# Reading a nanobody interface on a Mn/Zn transporter ATPase

The most distinctive residue at this site is a phenylalanine in a target loop, with several hydrophobic side chains of the starting nanobody gathered around it. The target is the ATPase component of a Mn/Zn ABC-type transporter from Corynebacterium. Nothing here is measured: the structures and the effects on binding are all computed predictions.

Target sequence: MSTPVVTFDQASVGYRGHEVLTDVSFSIPSHSMVTLVGDNGAGKSTILKAILGLAEVLRGSVTVDGEHRTKSAQGSVGYVPQKLDAAKDFPITALQVVGLGLVSRLGPFRRLSKADRESCHRALAAVDLADCARLRFGELSGGQQQRVLIARSLVSGPRLLLLDEPFNGLDEAARNRLITLLNELKHRGLAIIASTHDVRLATETDARLLRVEDATVR

Starting nanobody: QVQLVESGGGLVQAGDSLRLSCAASGRTFSRYNMGWFRQALGKEREFVAVILSIGDLTYYTDSVKGRFTISRDNAKNTVYLQMNSLKPEDTAVYYCARGETEADEPGGLGLNMGYWGQGTQVTVSS

This is the structural model for those sequences.
């Protein structure tokens, strides 16, 4: 009924002509969450990178909002990587990190407007970090850093959020807060794809499960 | 392999200016964040300045704001640190650094430094 946010149509994806996944077909609507489940090395990150335009679509198609992905596609998809850049020694604040989500609108020598800064504050509030805006990003916990990066992704207004192993390394309280946040974002209209190698966590998210194994997706 | 070579250090008096240069080898210089760090004798290395690949945005440690200016010339694969109104407290070995990953790596910041120069000594006498 609704137009899918993401569609893989008989897609084979990989790098430098080498297929990592073959004949992949699925679609994801708005207001939904999908969990990609599989062993490390099975190709979960390649699925995410194909959506980002960083892995090649060797056959078939991958579309986001009805458009074919290229490696230059940016700003329409939020992405939170598994390994976070801690930046511990830099004085960049959480608010400034969120503001980097708007940098593509800036030319050289331009600054964020007052309205832009208000949007960044709203994005931090949406991830329950309004009180952390002036704290240095590198001093935040790993879970807080992850939520700042989610806020950075949200500030540009994407329709799709990708998270690579987002539950890895979180204690139970932090994991539950992340699940709550992702459900809130889903209900606000986002399509969400999260990868995990832990089948138990996948069943806890109450999300549609897609298994990545044997060089394909089921 | 990336090599970073700093130059321009020396002995100067308080109030003087110096300009440090850092020549980077390798391709795709323009896609990386670049920084300057310094290490005074007996102290830990500290952040001085960074220039982002995206938007040429700059950030400085508080003690050098208004006195130091970081810039880059992508055609020459070179990053600069213009140091004005030098103080004895600026005495240190100054290191050029390059991000480990490209600045536009999706979801990343590119601010973890993975490659370092050998450093250039700056000595400011009173």
């Amino acid at each position: 009924m609704s137009t899918p946010v993401v569609t893989f149509d008989q897609a084979s994806v990989g790098y430098r002509g080498h297929e990592v996944l073959t004949d992949v077909s699925f679609s994801i609507p708005s207001h939904s969450m999908v969990t990609l489940v599989g062993d490390n090395g099975a190709g979960k990150s390649t699925i995410l990178k194909a959506i980002l335009g960083l892995a090649e679509v060797l056959r078939g198609s991958v579309t986001v909002d009805g458009e074919h992905r290229t490696k230059s596609a940016q700003g329409s998809v939020g992405y939170v990587p598994q390994k976070l850049d801690a930046a511990k020694d830099f004085p960049i604040t959480a608010l400034q990190v969120v503001g980097l989500g708007l940098v593509s609108r800036l030319g050289p020598f331009r600054r964020l407007s007052k309205a832009d800064r208000e949007s960044c504050h709203r994005a931090l509030a949406a991830v329950d970090l309004a009180d952390c805006a002036r704290l240095r990003f590198g001093e935040l916990s790993g879970g807080q850093q992850q939520r700042v990066l989610i806020a950075r992704s949200l500030v540009s207004g994407p329709r799709l959020l990708l998270l690579d192993e987002p539950f890895n390394g979180l204690d139970e309280a932090a994991r539950n807060r992340l699940i709550t946040l992702l459900n809130e974002l889903k209900h606000r209209g986002l399509a969400i794809i999260a990868s995990t190698h832990d089948v138990r966590l996948a069943t806890e998210t109450d999300a549609r499960l897609l298994r990545v194994e044997d060089a394909t997706v089921r | 392999q990336v090599q970073l070579v700093e130059s321009g250090g020396g002995l100067v008096q308080a109030g003087d200016s110096l300009r440090l240069s850092c020549a980077a080898s390798g391709r795709t210089f323009s896609r990386y964040n670049m920084g300057w760090f310094r290490q005074a004798l007996g102290k830990e290395r500290e952040f001085v300045a960074v220039i982002l690949s995206i938007g040429d945005l700059t950030y400085y440690t508080d003690s050098v704001k208004g006195r130091f200016t970081i810039s880059r010339d992508n055609a020459k694969n070179t990053v600069y640190l213009q140091m004005n109104s030098l103080k004895p407290e600026d005495t240190a070995v100054y290191y050029c650094a390059r991000g480990e990953t490209e600045a536009d790596e999706p979801g990343g910041l590119g601010l973890n430094m993975g490659y370092w120069g050998q450093g250039t000594q700056v000595t400011v006498s009173s």

That phenylalanine is target F90, met by binder F37 and F47 from the framework and L111 and M113 from CDR3. Numbering is sequential along each chain, with no antibody scheme. Each swap is made on the current lead, initially the starting nanobody, and compared with it.

## 1. L to S at position 57

Binder L57, in CDR2, only grazes target L100 and V103. With serine there, predicted engagement with the target fades, and the swap is dropped. S57 makes no lasting contact, so in this pose even the leucine's light hydrophobic touch may be useful.

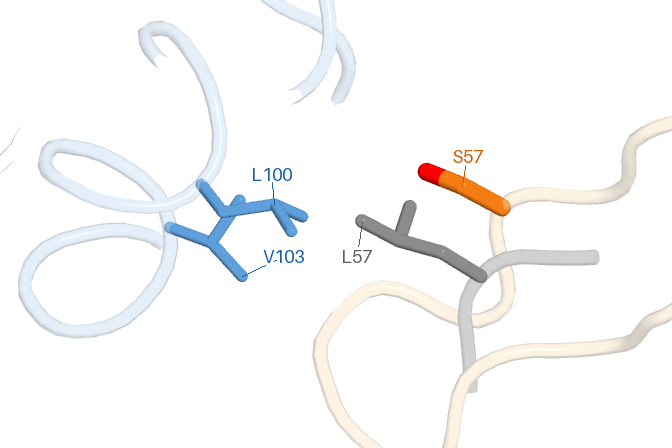
L to S at position 57 near target L100 and V103, with the old side chain gray, the new one orange and target residues blue. Each close-up shows one of several predicted models, with close polar atoms joined by dashes; the discussion ignores those that don't recur across predictions.

## 2. G to K at position 110

Binder G110, in CDR3, hydrogen bonds through its backbone to target D85. The lysine variant is predicted to bind far more loosely, so glycine stays. No reliable pose emerges. Lysine might seem a natural partner for aspartate, but the loop may need glycine's small size or backbone freedom.

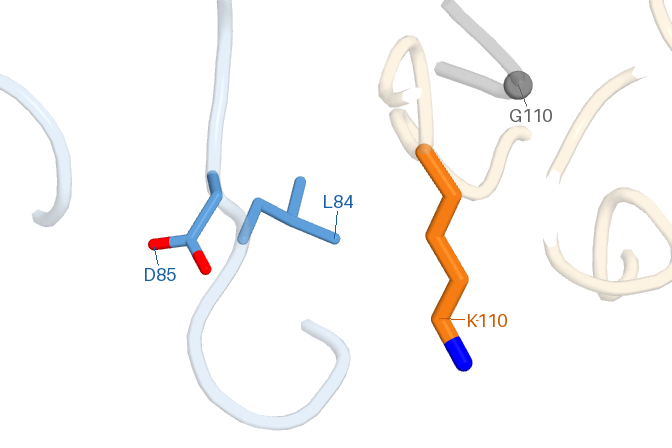
G to K at position 110, with target L84 and D85.

## 3. Y to F at position 59

Binder Y59, in CDR2, rests against target Q96. Removing its hydroxyl appears to have essentially no effect on predicted binding, and the current lead stands. F59 touches target I92 and Q96. Elsewhere, binder D62 gains a salt bridge to target R136, while binder L111 leaves target A87. The hydroxyl seems dispensable.

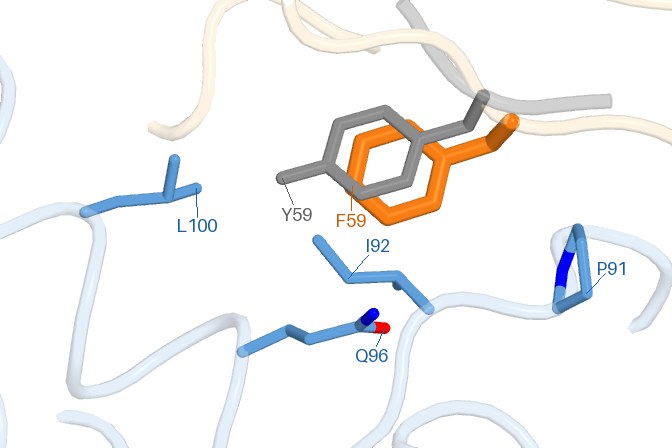
Y to F at position 59, with target P91, I92 and Q96.

## 4. Y to A at position 59

This swap removes the whole ring that lies against target Q96. The modelled result is a probable improvement, and the variant becomes the current lead.

A59 sits against target P91 and I92, and the pose shifts. Binder L52 now reaches target L100, and binder I54 reaches target L106 and L112. In exchange, binder G107 and N112 lose backbone hydrogen bonds to target R152 and D85, respectively, and binder L109 comes off D85. The smaller side chain plausibly lets CDR2 settle onto the hydrophobic surface.

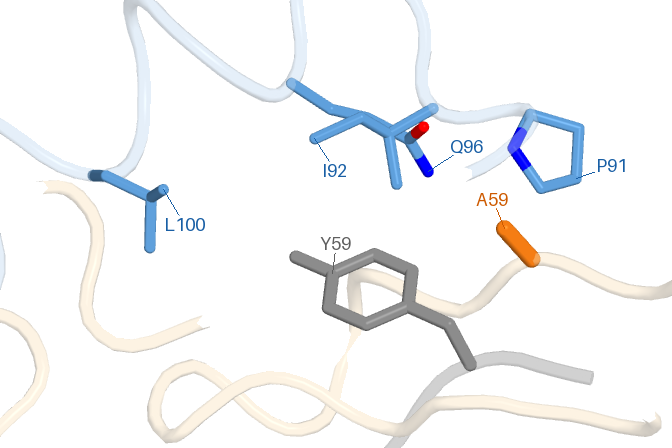
Y to A at position 59, with target P91, I92, Q96 and L100.

## 5. D to W at position 56

Binder D56, in CDR2, forms a salt bridge with target R117 and a hydrogen bond to the backbone of target L112. For tryptophan, the computed binding call is greatly weakened relative to the current lead, so aspartate stays. The variant cannot be placed with confidence. A bulky, neutral ring presumably cannot replace the carboxylate's polar interactions.

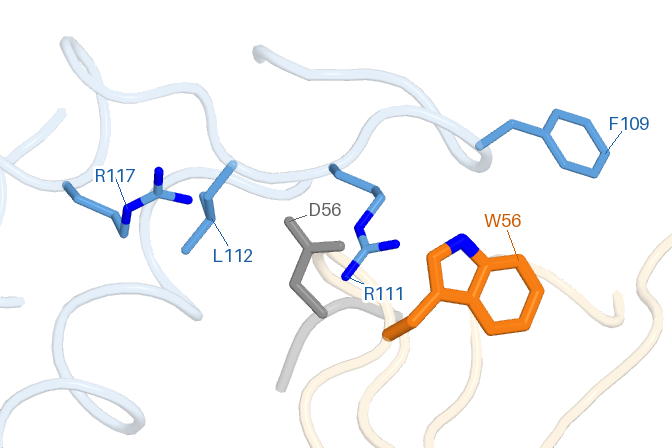
D to W at position 56, with target R111, L112 and R117.

## 6. L to Q at position 111

Binder L111, in CDR3, lies against target A87 and F90. The glutamine variant's predicted engagement fades sharply, and it is set aside. Its pose is uncertain, but a polar amide is probably a poor substitute for leucine beside the phenylalanine ring.

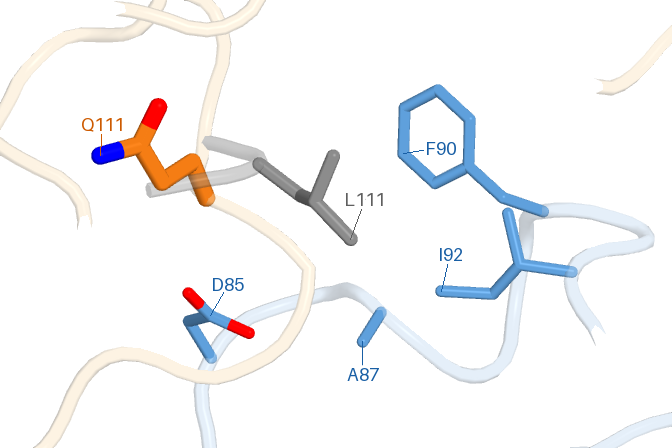
L to Q at position 111, with the variant laid onto the earlier design's pose near target A87, F90 and I92.

## 7. G to Y at position 110

Tyrosine now replaces the CDR3 glycine whose backbone bonds to target D85. This variant is expected to bind much more loosely and is not kept. No dependable pose is found. With lysine and tyrosine faring alike, the likely issue is space or backbone shape rather than charge.

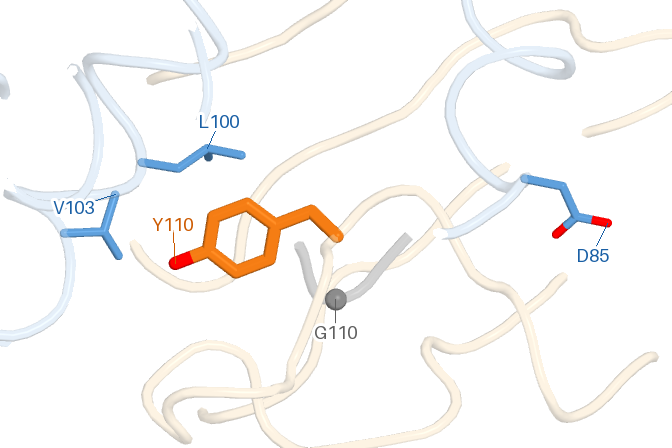
G to Y at position 110, with target D85, L100 and V103.

## 8. P to V at position 106

Binder P106, in CDR3, contacts target L52 and L54. Valine appears to leave modelled binding about the same, so proline remains. V106 leans on target Y79 instead, and the backbones of binder S30 and S53 gain hydrogen bonds to target R110. The trade looks even, suggesting that either compact nonpolar residue suits this patch.

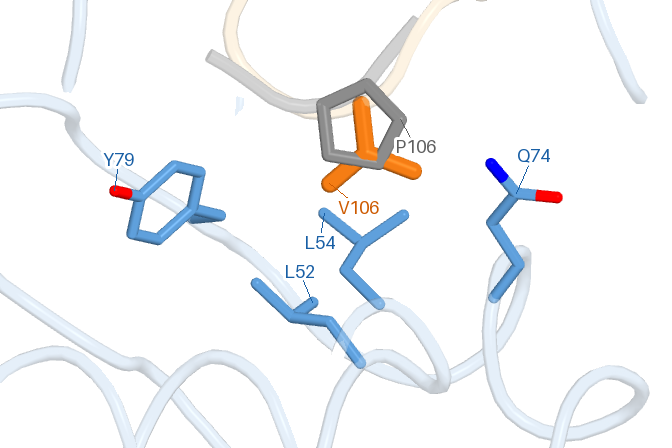
P to V at position 106, with target L52, L54 and Y79.

## 9. L to S at position 57

The swap from trial 1 returns on the A59 background, where binder L57 lies against target Q96 and L112. The prediction is a probable improvement, and this becomes the current lead.

S57 only brushes target Q96. Binder I54 gains contact with target L100, while binder D56 loses its salt bridge to target R117. In the shifted pose, a smaller residue may help I54 seat itself. The same swap can have opposite effects once a neighbour changes.

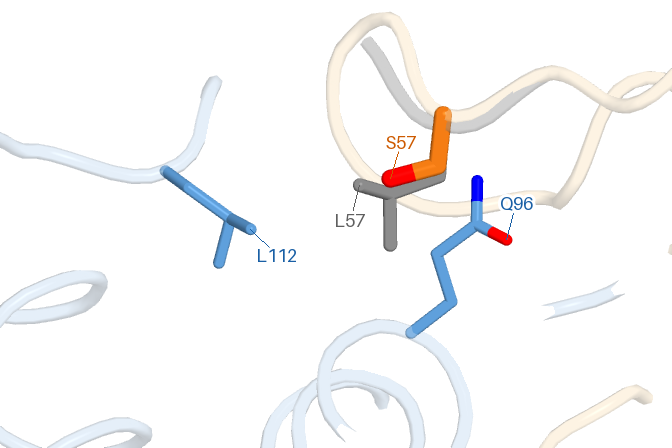
L to S at position 57, with target Q96 and L112.

## 10. A to R at position 59

Binder A59 nestles against target P91 and I92. For arginine, the predicted call is much weaker binding than the current lead, which keeps alanine. There is no trustworthy pose to inspect. Aromatic rings are accommodated here, so size alone seems insufficient as an explanation. A positive charge beside nonpolar residues and near target R136 may add to the cost.

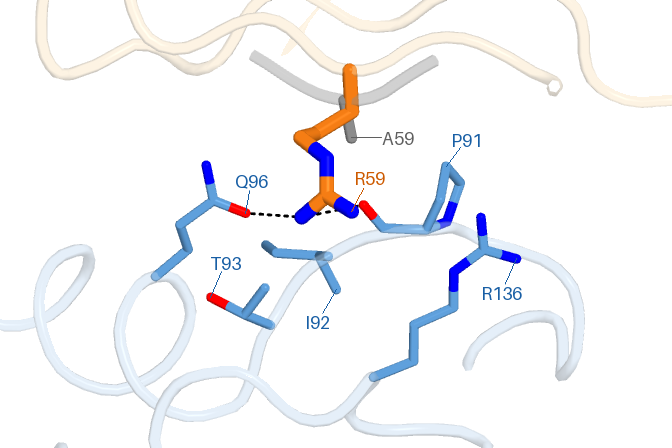
A to R at position 59, with target P91, I92 and R136.

## 11. L to M at position 111

Binder L111 now touches target A87, F90 and I92. With methionine, computed engagement falls steeply, and leucine is retained. The complex has no convincing pose. Taken with the glutamine result, this suggests that leucine's branched shape matters as well as its hydrophobicity.

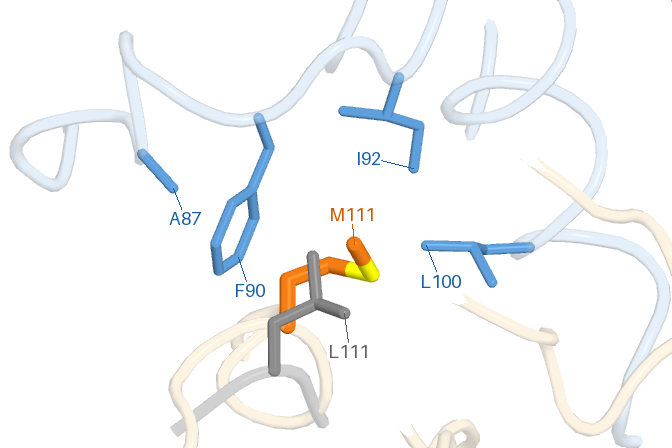
L to M at position 111, with target A87, F90 and I92.

## 12. L to E at position 109

Binder L109, in CDR3, sits among target L84, V97, L100 and R152. The glutamate variant is predicted to bind far more loosely and is discarded.

E109 touches target L149 and forms a salt bridge with target R152. However, binder G108 loses its backbone hydrogen bond to that arginine, and binder V50 and L111 lose target F90 and A87, respectively. The new ion pair probably cannot repay the cost of putting a charge in a largely hydrophobic pocket.

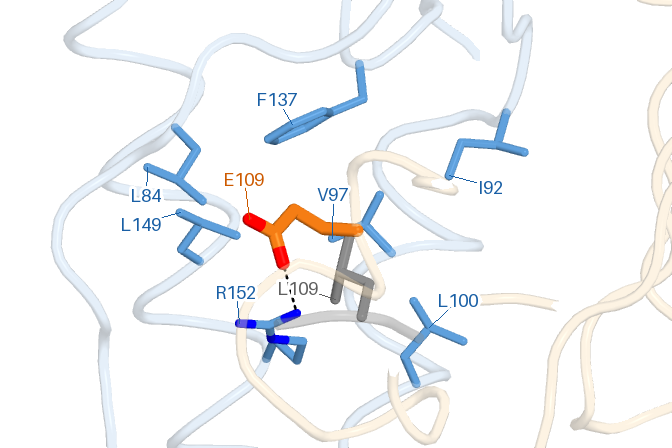
L to E at position 109, with target L84, V97, L100, L149 and R152.

## 13. D to Y at position 56

In the current lead, binder D56 pairs with target R111. Tyrosine appears to impair predicted binding severely, so aspartate stays. Y56 hydrogen bonds to the backbone of target F109, but the salt bridge is gone, and binder P106 loses target L54. Together with tryptophan, this suggests that the arginine-rich stretch prefers a small acid to an aromatic ring.

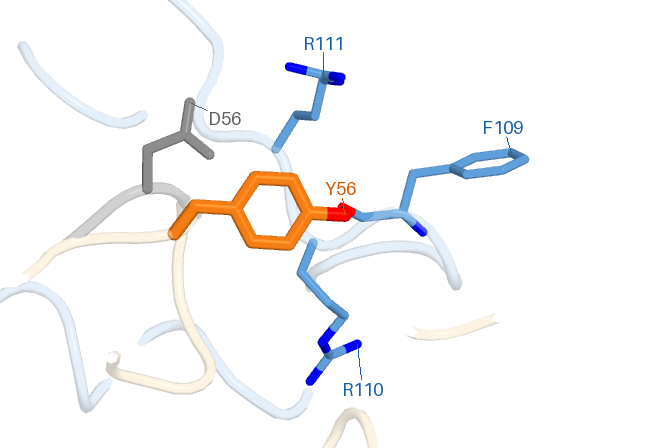
D to Y at position 56, with target F109, R110 and R111.

## 14. T to I at position 58

Binder T58, in CDR2, makes a backbone hydrogen bond to target Q96. Isoleucine is modelled as a probable large impairment and is not carried forward. I58 scarcely reaches Q96, and binder L109 loses target L84. Since the lost bond involves the backbone, the larger nonpolar side chain may act indirectly, by repositioning this segment.

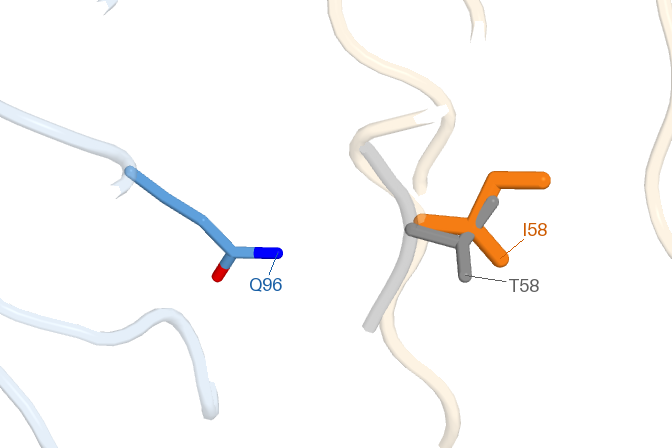
T to I at position 58, with target Q96.

## 15. G to R at position 107

Binder G107, in CDR3, makes only faint contact with target Y79, P81, K83 and L84. For arginine, the computed binding call is improved relative to the current lead, and the swap is kept.

R107 lies against target L54 and Y79, while binder P106 trades its contact with L54 for a backbone hydrogen bond to target R152. Binder L109 and L111 lose target R152 and A87, respectively. No new salt bridge appears, so the benefit may come from the long side chain covering surface that glycine cannot.

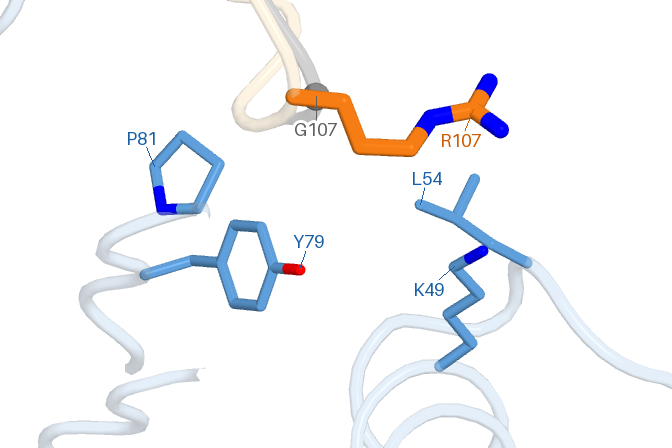
G to R at position 107, with target K49, L54, Y79 and P81.

## What this target wants from a binder

The best design carries Y to A at position 59, L to S at position 57 and G to R at position 107. It is predicted to bind far better than the start, with a confidently modelled interface.

Final sequence: QVQLVESGGGLVQAGDSLRLSCAASGRTFSRYNMGWFRQALGKEREFVAVILSIGDSTAYTDSVKGRFTISRDNAKNTVYLQMNSLKPEDTAVYYCARGETEADEPRGLGLNMGYWGQGTQVTVSS

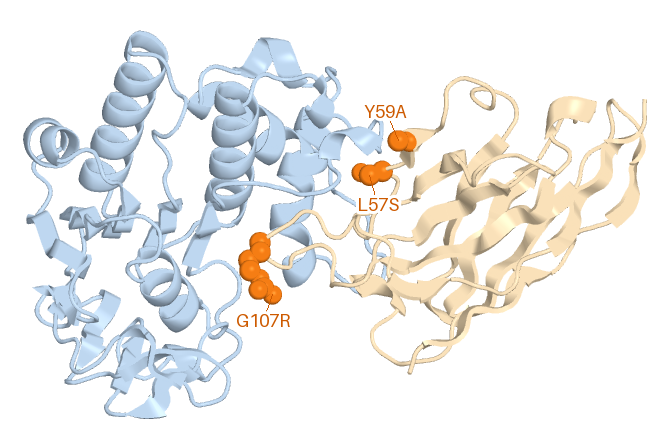
The final complex, with the target pale blue, the binder pale orange and side chains that differ from the start as orange spheres.

The predictions favor a hydrophobic core. Binder F37, F47, V50, L111 and M113 surround target F90, while binder L109 fits among target L84, V97, L100 and F137. Binder L52 and I54 cover the target helix around L100. Backbone hydrogen bonds tie binder T58 to target Q96, and binder P106 and G108 to target R152.

Among the binder residues tried, the predictions favor leucine at 109 and 111, glycine at 110, aspartate at 56 and threonine at 58. They also favor a small alanine at 59, serine at 57 once that alanine is present, and arginine's long side chain at 107. Position 106 accepts proline or valine. They argue against bulk at 110, aromatics at 56, isoleucine at 58, arginine at 59, an acid at 109, and even the mild step to methionine at 111.